Side-chain replacements in a minibinder for holo-[acyl-carrier-protein] synthase

The target is holo-[acyl-carrier-protein] synthase from Fibrobacterota.

Target sequence: MIKGIGTDVVEIQRIEKMISNYGDLFLKKVFTEQEMAFCNRMAFPAPHFAGRWAAKEAFYKALPVSCQQHSFWKSIEIIPGEDGRKPVVRIIDEKLKEVLKGESVSSVHVSISHERSICTAVVIIE

Starting binder sequence: MKEEIKKAIEELKKLLSSGIYFSTASSIRPIPPESADNVLELFILAGEGNEEKFKEKYNEVSDEDLEYFFGILGGTVSEALAEKVAKVIKKIQ

Predicted starting complex, target first:
Amino acid sequence: MIKGIGTDVVEIQRIEKMISNYGDLFLKKVFTEQEMAFCNRMAFPAPHFAGRWAAKEAFYKALPVSCQQHSFWKSIEIIPGEDGRKPVVRIIDEKLKEVLKGESVSSVHVSISHERSICTAVVIIE
Amino acid sequence: MKEEIKKAIEELKKLLSSGIYFSTASSIRPIPPESADNVLELFILAGEGNEEKFKEKYNEVSDEDLEYFFGILGGTVSEALAEKVAKVIKKIQ
């Protein structure tokens, strides 16, 4: 049973400006070390950071309302799956894990796409 | 402080005192009162160009407060205020 669906759209240039202006001060407050390591290995890191920003926003919107107060930027991370291609959401924050379990959440799905100047993400929580 | 920056800070103050902020143009997120106060002070100090007090406050606040701060910067903060913040941030890197 689907408990929520969330979507978000992010301009890549917005994230490019954040990286240019604030560097690691910004990146370390929004993204985990694993996310930074992955994105920084890409030829163009900004689209990958933007996709993860959009995914974190989509995740927040998809949450049961009772869980939203426990979801911060680094409460989750978006990492490559075992197939190495499709992203997966990993729940980092222990309190968020606890409240999601209390809501009988069994899985979280994410898909990220980008086209030229924008990234979009969809999150389904079931 | 320039009038456009004062105006941007006044708009932020209204949102933060209402317990919310914009993380994107279409996303509203809650913010606790103590975090809202800390974040607002960071923006005021940056808007004033007070690099020393900004650095002091920046190092004093919690990691959670800084997550809110950068969430707002990544959202829809005015360009003028964002430029002031960028200037003070470059001094503390």

Every structure and effect described here comes from a computed model of the complex, and none is measured.

Q: Is the Gly71→Arg candidate predicted to be a stronger binder than the starting design?

A: Yes, stronger, and it becomes the working design. Gly71, in the binder's fourth helix, only grazes target Trp53 and Trp73. Arginine forms a salt bridge with target Glu57 and lies against Trp73, while binder Glu67 shifts from target Lys29 to Phe72 and Trp73. A long, positive side chain seems to suit a site with an acid beside an aromatic ring.

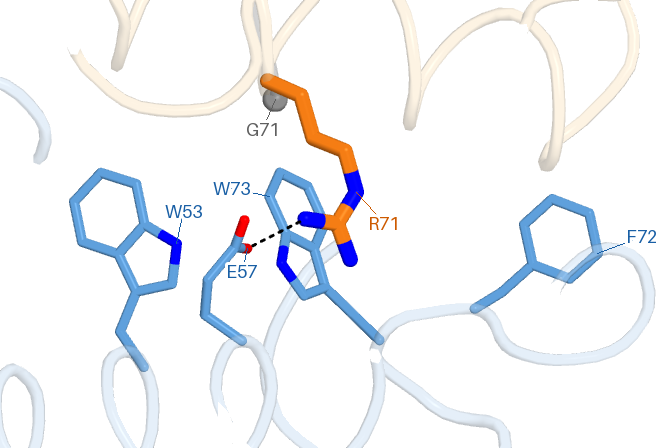
Gly71→Arg near target Trp53, Glu57 and Trp73, with the old side chain gray, the new one orange and target residues blue. These views use one predicted model apiece and draw its polar contacts as dashes; only those that persist from model to model count as bonds in the text.

Q: Where does Glu67→Asp/Ile89→Pro land relative to the working design?

A: Far below it, with no reliable pose predicted. Glu67, in the fourth helix, touches target Phe72 and Trp73 and hydrogen-bonds to the Trp73 backbone; Ile89, in the fifth, rests on target Tyr22. Aspartate may be too short and proline may break the helix, but their effects cannot be separated.

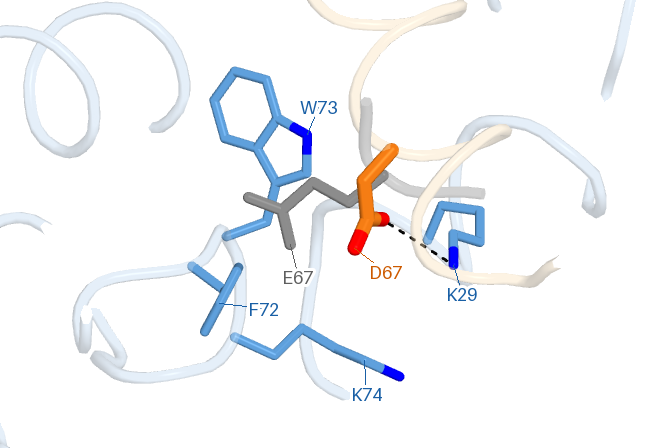
Glu67→Asp beside target Lys29, Phe72, Trp73 and Lys74.

Q: Evaluate Tyr68→Phe/Arg71→Gln/Gly74→Pro/Ala86→Gly: better binder, worse binder, or equivalent?

A: Much worse in the model, which cannot place it with confidence. Glutamine lacks the charge that pairs Arg71 with target Glu57. Proline may distort the fourth helix where Gly74's backbone bonds to target Arg14, and glycine removes the methyl that Ala86 sets against target Asn21 and Tyr22. Tyr68 only skims target Phe72. No single culprit is isolated.

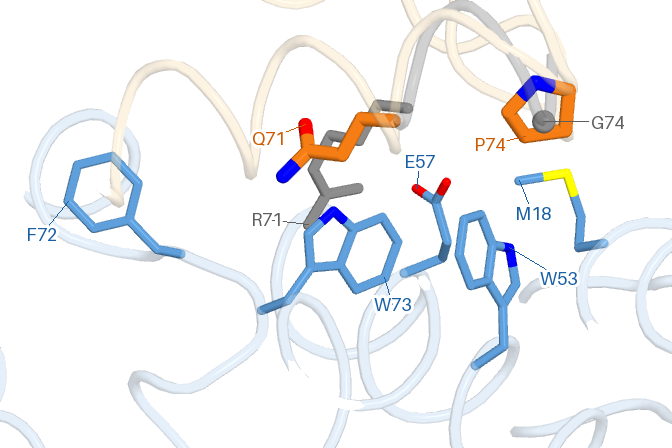
Arg71→Gln and Gly74→Pro near target Met18, Trp53, Glu57 and Trp73.

Q: Is Phe70→Tyr/Gly75→Val expected to make the binder stick better?

A: Yes, predicted binding improves, and both fourth-helix replacements carry forward. Tyrosine occupies the same site as phenylalanine, among target Tyr22, Leu25, Phe26, Lys29 and Trp73. Valine, like glycine, scarcely reaches target Arg14. Binder Ser27 gains a hydrogen bond to target Lys61, but the local contacts do not explain the gain.

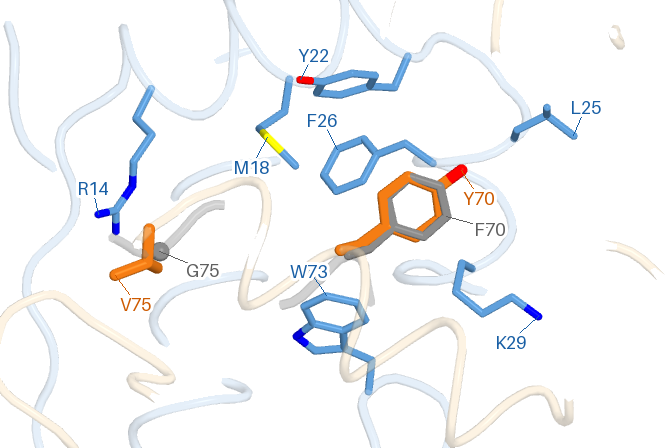
Phe70→Tyr and Gly75→Val with target Arg14, Tyr22, Phe26 and Trp73.

Q: Is Tyr58→Phe/Asp63→Trp/Leu73→Val/Ile89→Leu a stronger binder in the model?

A: No, it is far weaker and has no dependable pose. Tryptophan cannot keep Asp63's salt bridge with target Lys29. The other replacements alter side chains lying on a target helix: Tyr58 on Leu25, Leu73 on Tyr22, and Ile89 on both. Lost charge pairing, poorer fit or both could be responsible.

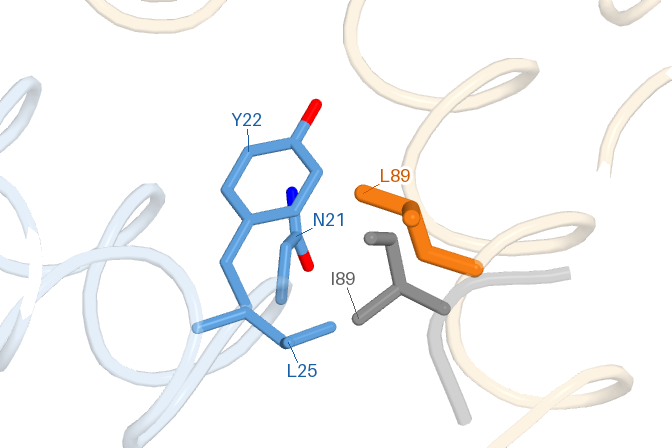
Ile89→Leu beside target Asn21, Tyr22 and Leu25.

Q: Where does the prediction put Gly74→Ala relative to the working design?

A: Above it, so alanine stays. Gly74, in the fourth helix, only brushes target Arg14 and Met18. Alanine nestles against Met18 and target Trp53, and its backbone hydrogen-bonds to Arg14; binder Leu73 also reaches Met18. The methyl probably fills a small hydrophobic gap, and alanine favors a helix more than glycine does.

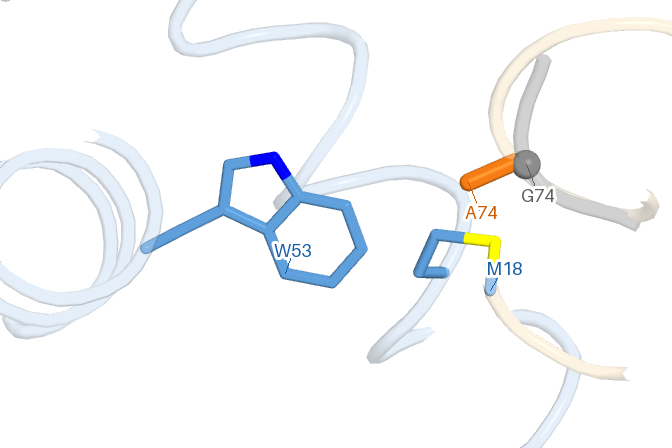
Gly74→Ala next to target Met18 and Trp53.

Q: Is Ser18→Thr/Ser23→Thr/Ala25→Asp/Thr76→Asn better, worse or equivalent?

A: Better by prediction, and all the replacements enter the working design. Loop residue Ala25 has no lasting target contact. Aspartate there forms a salt bridge with target Lys61, lies against target Asp8 and Val9, and bonds backbone to backbone with Val9, despite sharing Asp8's charge. Binder Thr24 leaves target Glu57, hydrogen-bonds to Asp8 and target Trp53, and touches target Val10.

Thr23 keeps serine's hydrogen bond to Glu57, while binder positions 18 and 76 stay off the interface. The new hold on the target's strand is a plausible cause, though no replacement is tested alone.

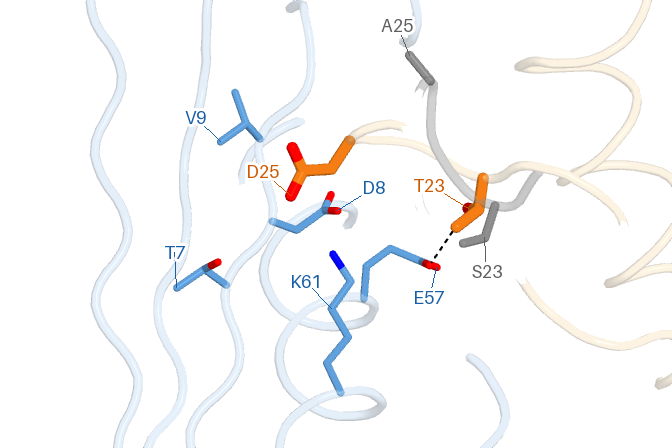
Ala25→Asp and Ser23→Thr near target Asp8, Val9, Glu57 and Lys61, with the old binder laid onto the new pose.

Q: Does Tyr70→Leu help the binder hold the target?

A: No, predicted binding is much worse. In the working design, this fourth-helix ring touches target Met18, Phe26, Lys29 and Trp73. Leucine keeps Lys29 and Trp73 and picks up target Leu25, but loses Met18 and Phe26. Binder Ala74 also comes off target Trp53. Since phenylalanine and tyrosine both fit here, the site appears to need a broad aromatic ring.

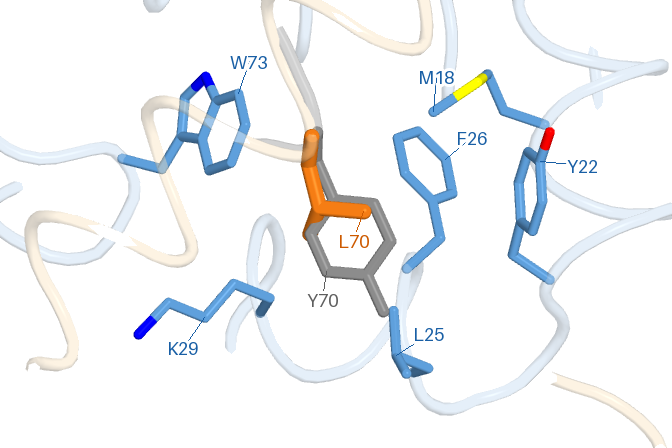
Tyr70→Leu among target Met18, Leu25, Phe26, Lys29 and Trp73.

Q: Is Asp25→Arg/Tyr70→Phe/Ala86→Val/Ile92→Leu a stronger binder?

A: No, it is computed to be far weaker. Arginine loses all of Asp25's loop contacts, and binder Thr24 loses its hydrogen bonds to target Asp8 and Trp53. Phe70 still fills the aromatic site, Val86 still meets target Asn21 and Tyr22, and Leu92 still meets target Leu25. Suspicion falls on the charge reversal near target Lys61, though it is not isolated.

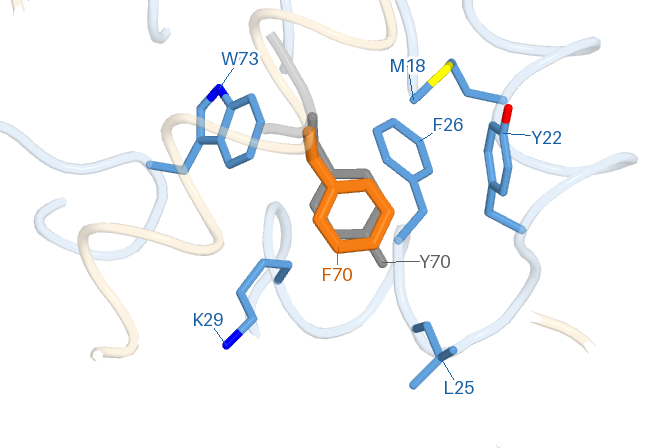
Tyr70→Phe among target Tyr22, Leu25, Phe26, Lys29 and Trp73.

Q: Where does Tyr58→Met/Glu67→Val/Arg71→Gln/Leu73→Lys land against the working design?

A: Far below it, and the model finds no convincing pose. The candidate gives up Tyr58's ring on target Leu25, Glu67's hydrogen bond to target Trp73, and Arg71's charge pairing with target Glu57. It also puts a charge where Leu73 covers target Met18 and Tyr22. Any of these might contribute.

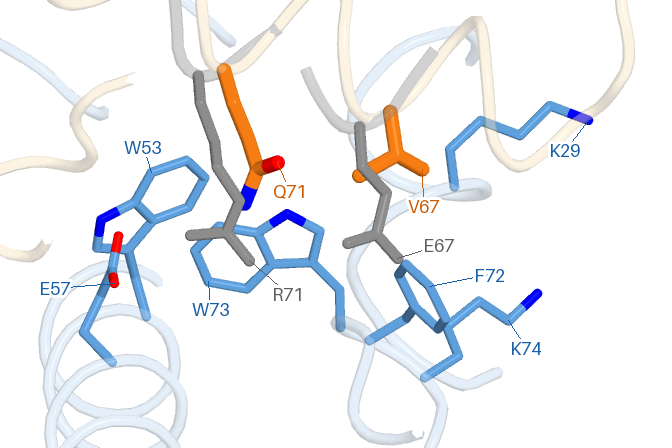
Glu67→Val and Arg71→Gln near target Glu57, Phe72 and Trp73.

Q: Evaluate Ile20→Arg: better, worse, or equivalent?

A: Equivalent in the prediction, so Ile20 stays. Neither side chain at this first-strand position makes a lasting contact with the target, which probably explains why so large a chemical change matters so little.

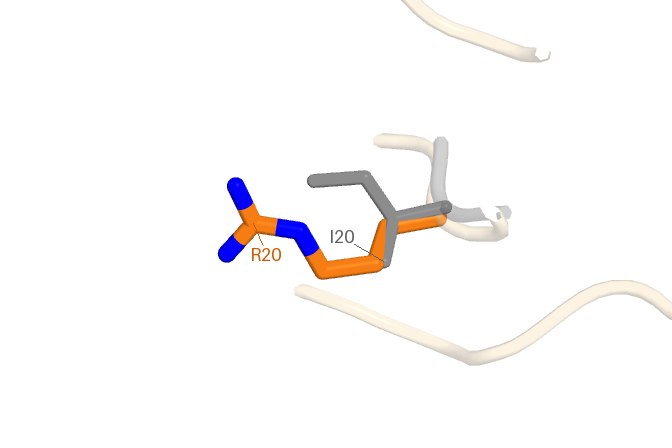
Ile20→Arg, with no target residue close enough to draw.

Q: Would Thr24→Gln/Arg29→Lys/Ala74→Trp/Ala86→Val make the binder stick better?

A: No, predicted binding is far worse, with no trustworthy pose. Tryptophan may overfill the space Ala74 occupies against target Met18 and Trp53. Glutamine could disrupt Thr24's bonds to target Asp8 and Trp53, lysine could weaken Arg29's hold on target Glu57 and Tyr60, and valine adds bulk by target Tyr22. These possibilities remain entangled.

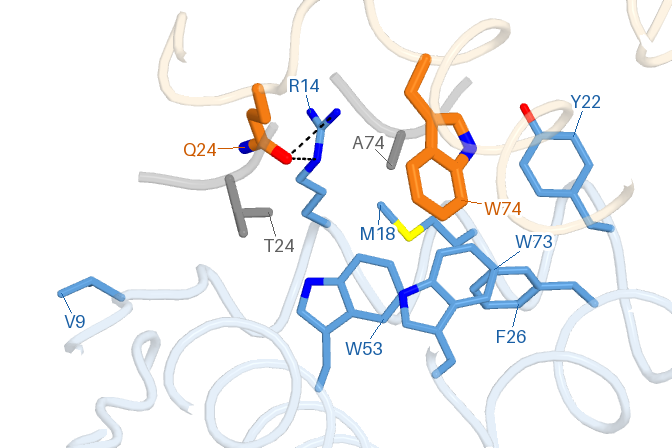
Ala74→Trp and Thr24→Gln near target Val9, Arg14, Met18 and Trp53.

Q: Is the Tyr58→Leu candidate a stronger binder?

A: No, it is predicted to be weaker. Tyr58 extends from the binder's third helix to target Leu25, whereas leucine makes no lasting target contact. Farther away, binder Asp25 loses its packing on target Asp8 and Val9. Reach seems to matter here, since hydrophobic character alone does not preserve the contact.

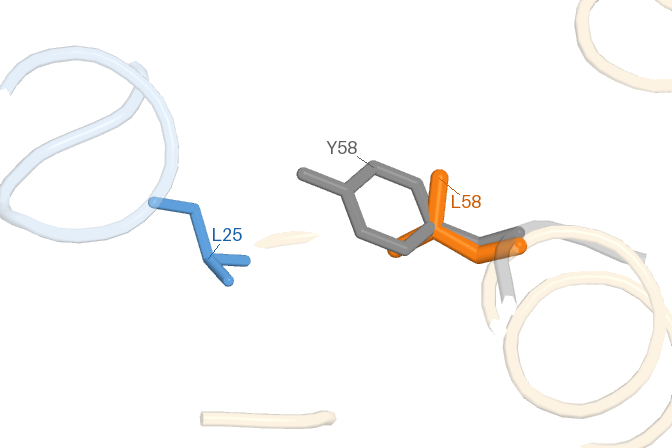
Tyr58→Leu beside target Leu25.

Q: Where does Glu67→Ser fall relative to the working design?

A: Below it in the model. Serine hydrogen-bonds to the backbone of target Lys29, but gives up glutamate's packing on target Phe72 and Trp73 and its bond to the Trp73 backbone. Binder Tyr70 also loses Trp73. Glutamate's length probably lets the fourth helix reach this target loop.

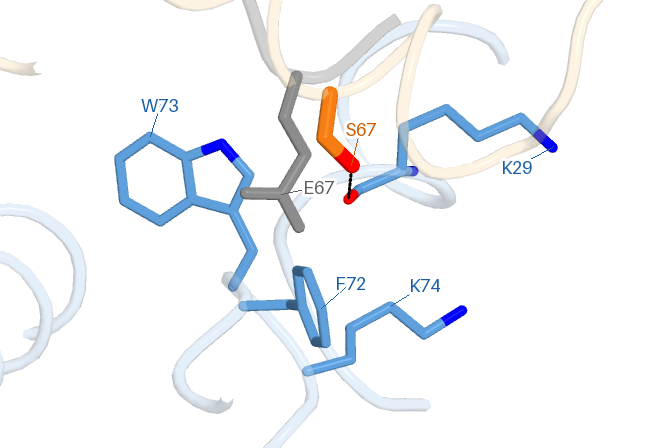
Glu67→Ser near target Lys29, Phe72 and Trp73.

Q: Does Asp63→Glu give a better, worse or equivalent binder?

A: An equivalent one by prediction, and Asp63 is retained. Both acids at this fourth-helix position form a salt bridge with target Lys29. Glu63 adds a backbone hydrogen bond to it, while binder Tyr70 loses target Met18. The flexible lysine apparently accommodates either length.

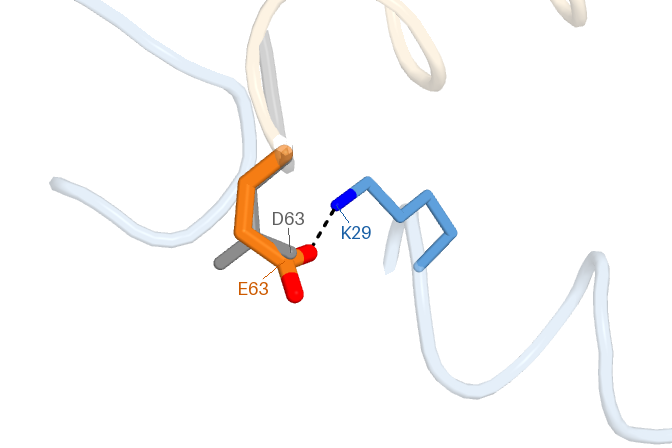
Asp63→Glu beside target Lys29.

Q: Does Leu73→Phe improve the binder's grip?

A: No, modelled binding is much worse. Phenylalanine touches target Met18 and Tyr22 just as leucine does, so its own contacts do not explain the drop. Elsewhere, binder Thr24 loses its bond to target Trp53, and binder Asp25 its packing on target Asp8 and Val9. A bulkier residue on the fourth helix may nudge the binder out of position.

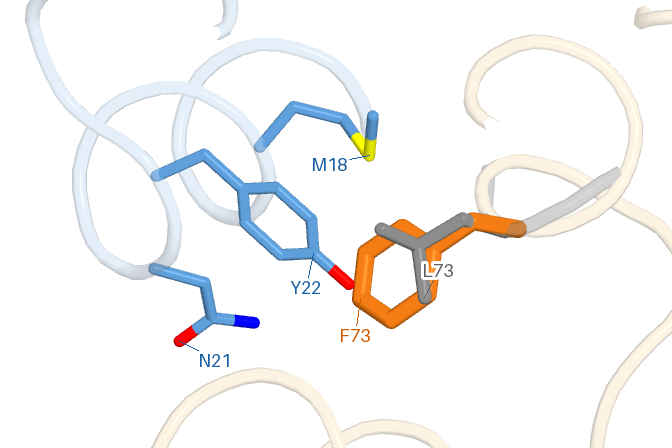
Leu73→Phe against target Met18, Asn21 and Tyr22.

Q: Is Thr24→Phe a stronger binder?

A: No, weaker in the prediction. The ring on this first-strand residue lies against target Val10, Arg14 and Trp53, but cannot reproduce threonine's hydrogen bonds to target Asp8 and Trp53. Binder Ser27 also loses its bond to target Lys61. Extra hydrophobic surface seems a poor trade for a well-placed hydroxyl.

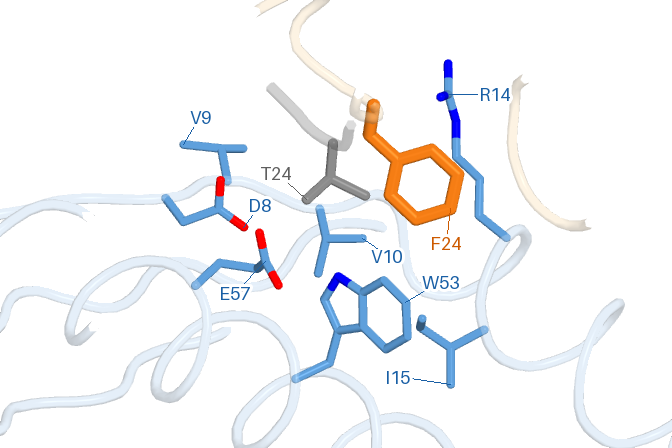
Thr24→Phe near target Asp8, Val10, Arg14 and Trp53.

Q: Where does Pro32→Ser/Ile44→Thr land relative to the working design?

A: Below it, as computed. Neither the loop position 32 nor the second-helix position 44 holds the target, before or after. Yet binder Thr24 loses contact with target Val10 and Trp53. An indirect effect on the binder's fold is possible, but the contacts do not establish a cause.

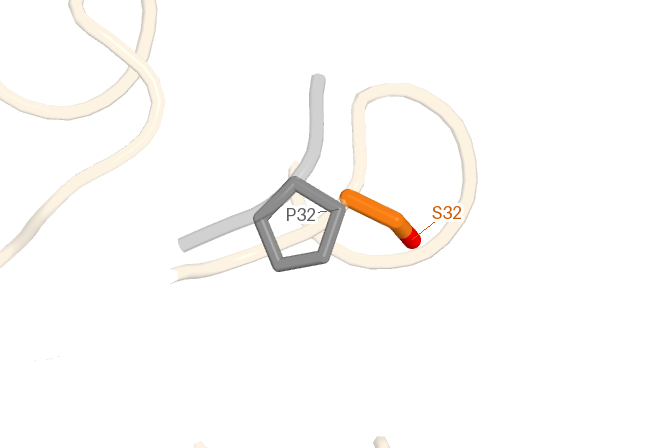
Pro32→Ser, with no target residue near enough to show.

Q: Evaluate Arg29→Ala: better binder, worse binder, or equivalent?

A: A worse binder, by prediction. From the second strand, Arg29 forms a salt bridge with target Glu57 and rests on target Tyr60. Alanine does neither, and binder Ser27 loses its bond to target Lys61. Both charge and length probably count here.

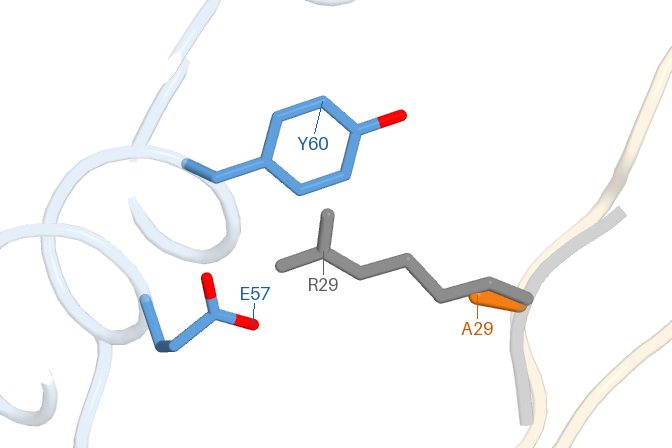
Arg29→Ala beside target Glu57 and Tyr60.

The best design overall carries Ser18→Thr/Ser23→Thr/Ala25→Asp/Phe70→Tyr/Gly71→Arg/Gly74→Ala/Gly75→Val/Thr76→Asn. It is predicted to bind far better than the starting design, with a confidently modelled interface.

Final binder sequence: MKEEIKKAIEELKKLLSTGIYFTTDSSIRPIPPESADNVLELFILAGEGNEEKFKEKYNEVSDEDLEYFYRILAVNVSEALAEKVAKVIKKIQ

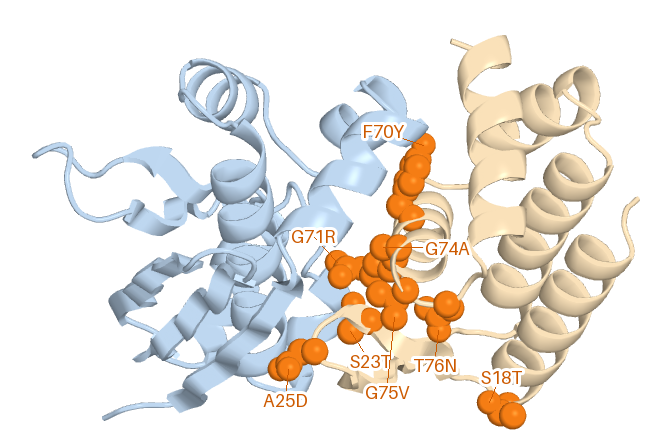
The final complex, with the target pale blue, the binder pale orange and side chains that differ from the start as orange spheres.

The predictions favor a binder whose fourth helix closely fits the target's hydrophobic surface around Met18, Tyr22, Phe26, Trp53 and Trp73. That means an aromatic ring at binder position 70, leucine at 73 and a small alanine at 74. Binder Tyr58 and the fifth helix extend this coverage over target Leu25 and Tyr22.

Around that surface, they favor matched polar partners: binder arginines at 29 and 71 for target Glu57, either acid at 63 for target Lys29, and the long Glu67 for the target's Trp73 loop. Binder Thr24 and Asp25 hold the target strand at Asp8 to Val10, with Asp25 also pairing with target Lys61.

The models disfavor shortening binder residues 29, 58 or 67, losing the ring at 70, and placing phenylalanine at 24 or 73. Helix prolines and a charge reversal at binder position 25 also look risky, although they appear only alongside other replacements.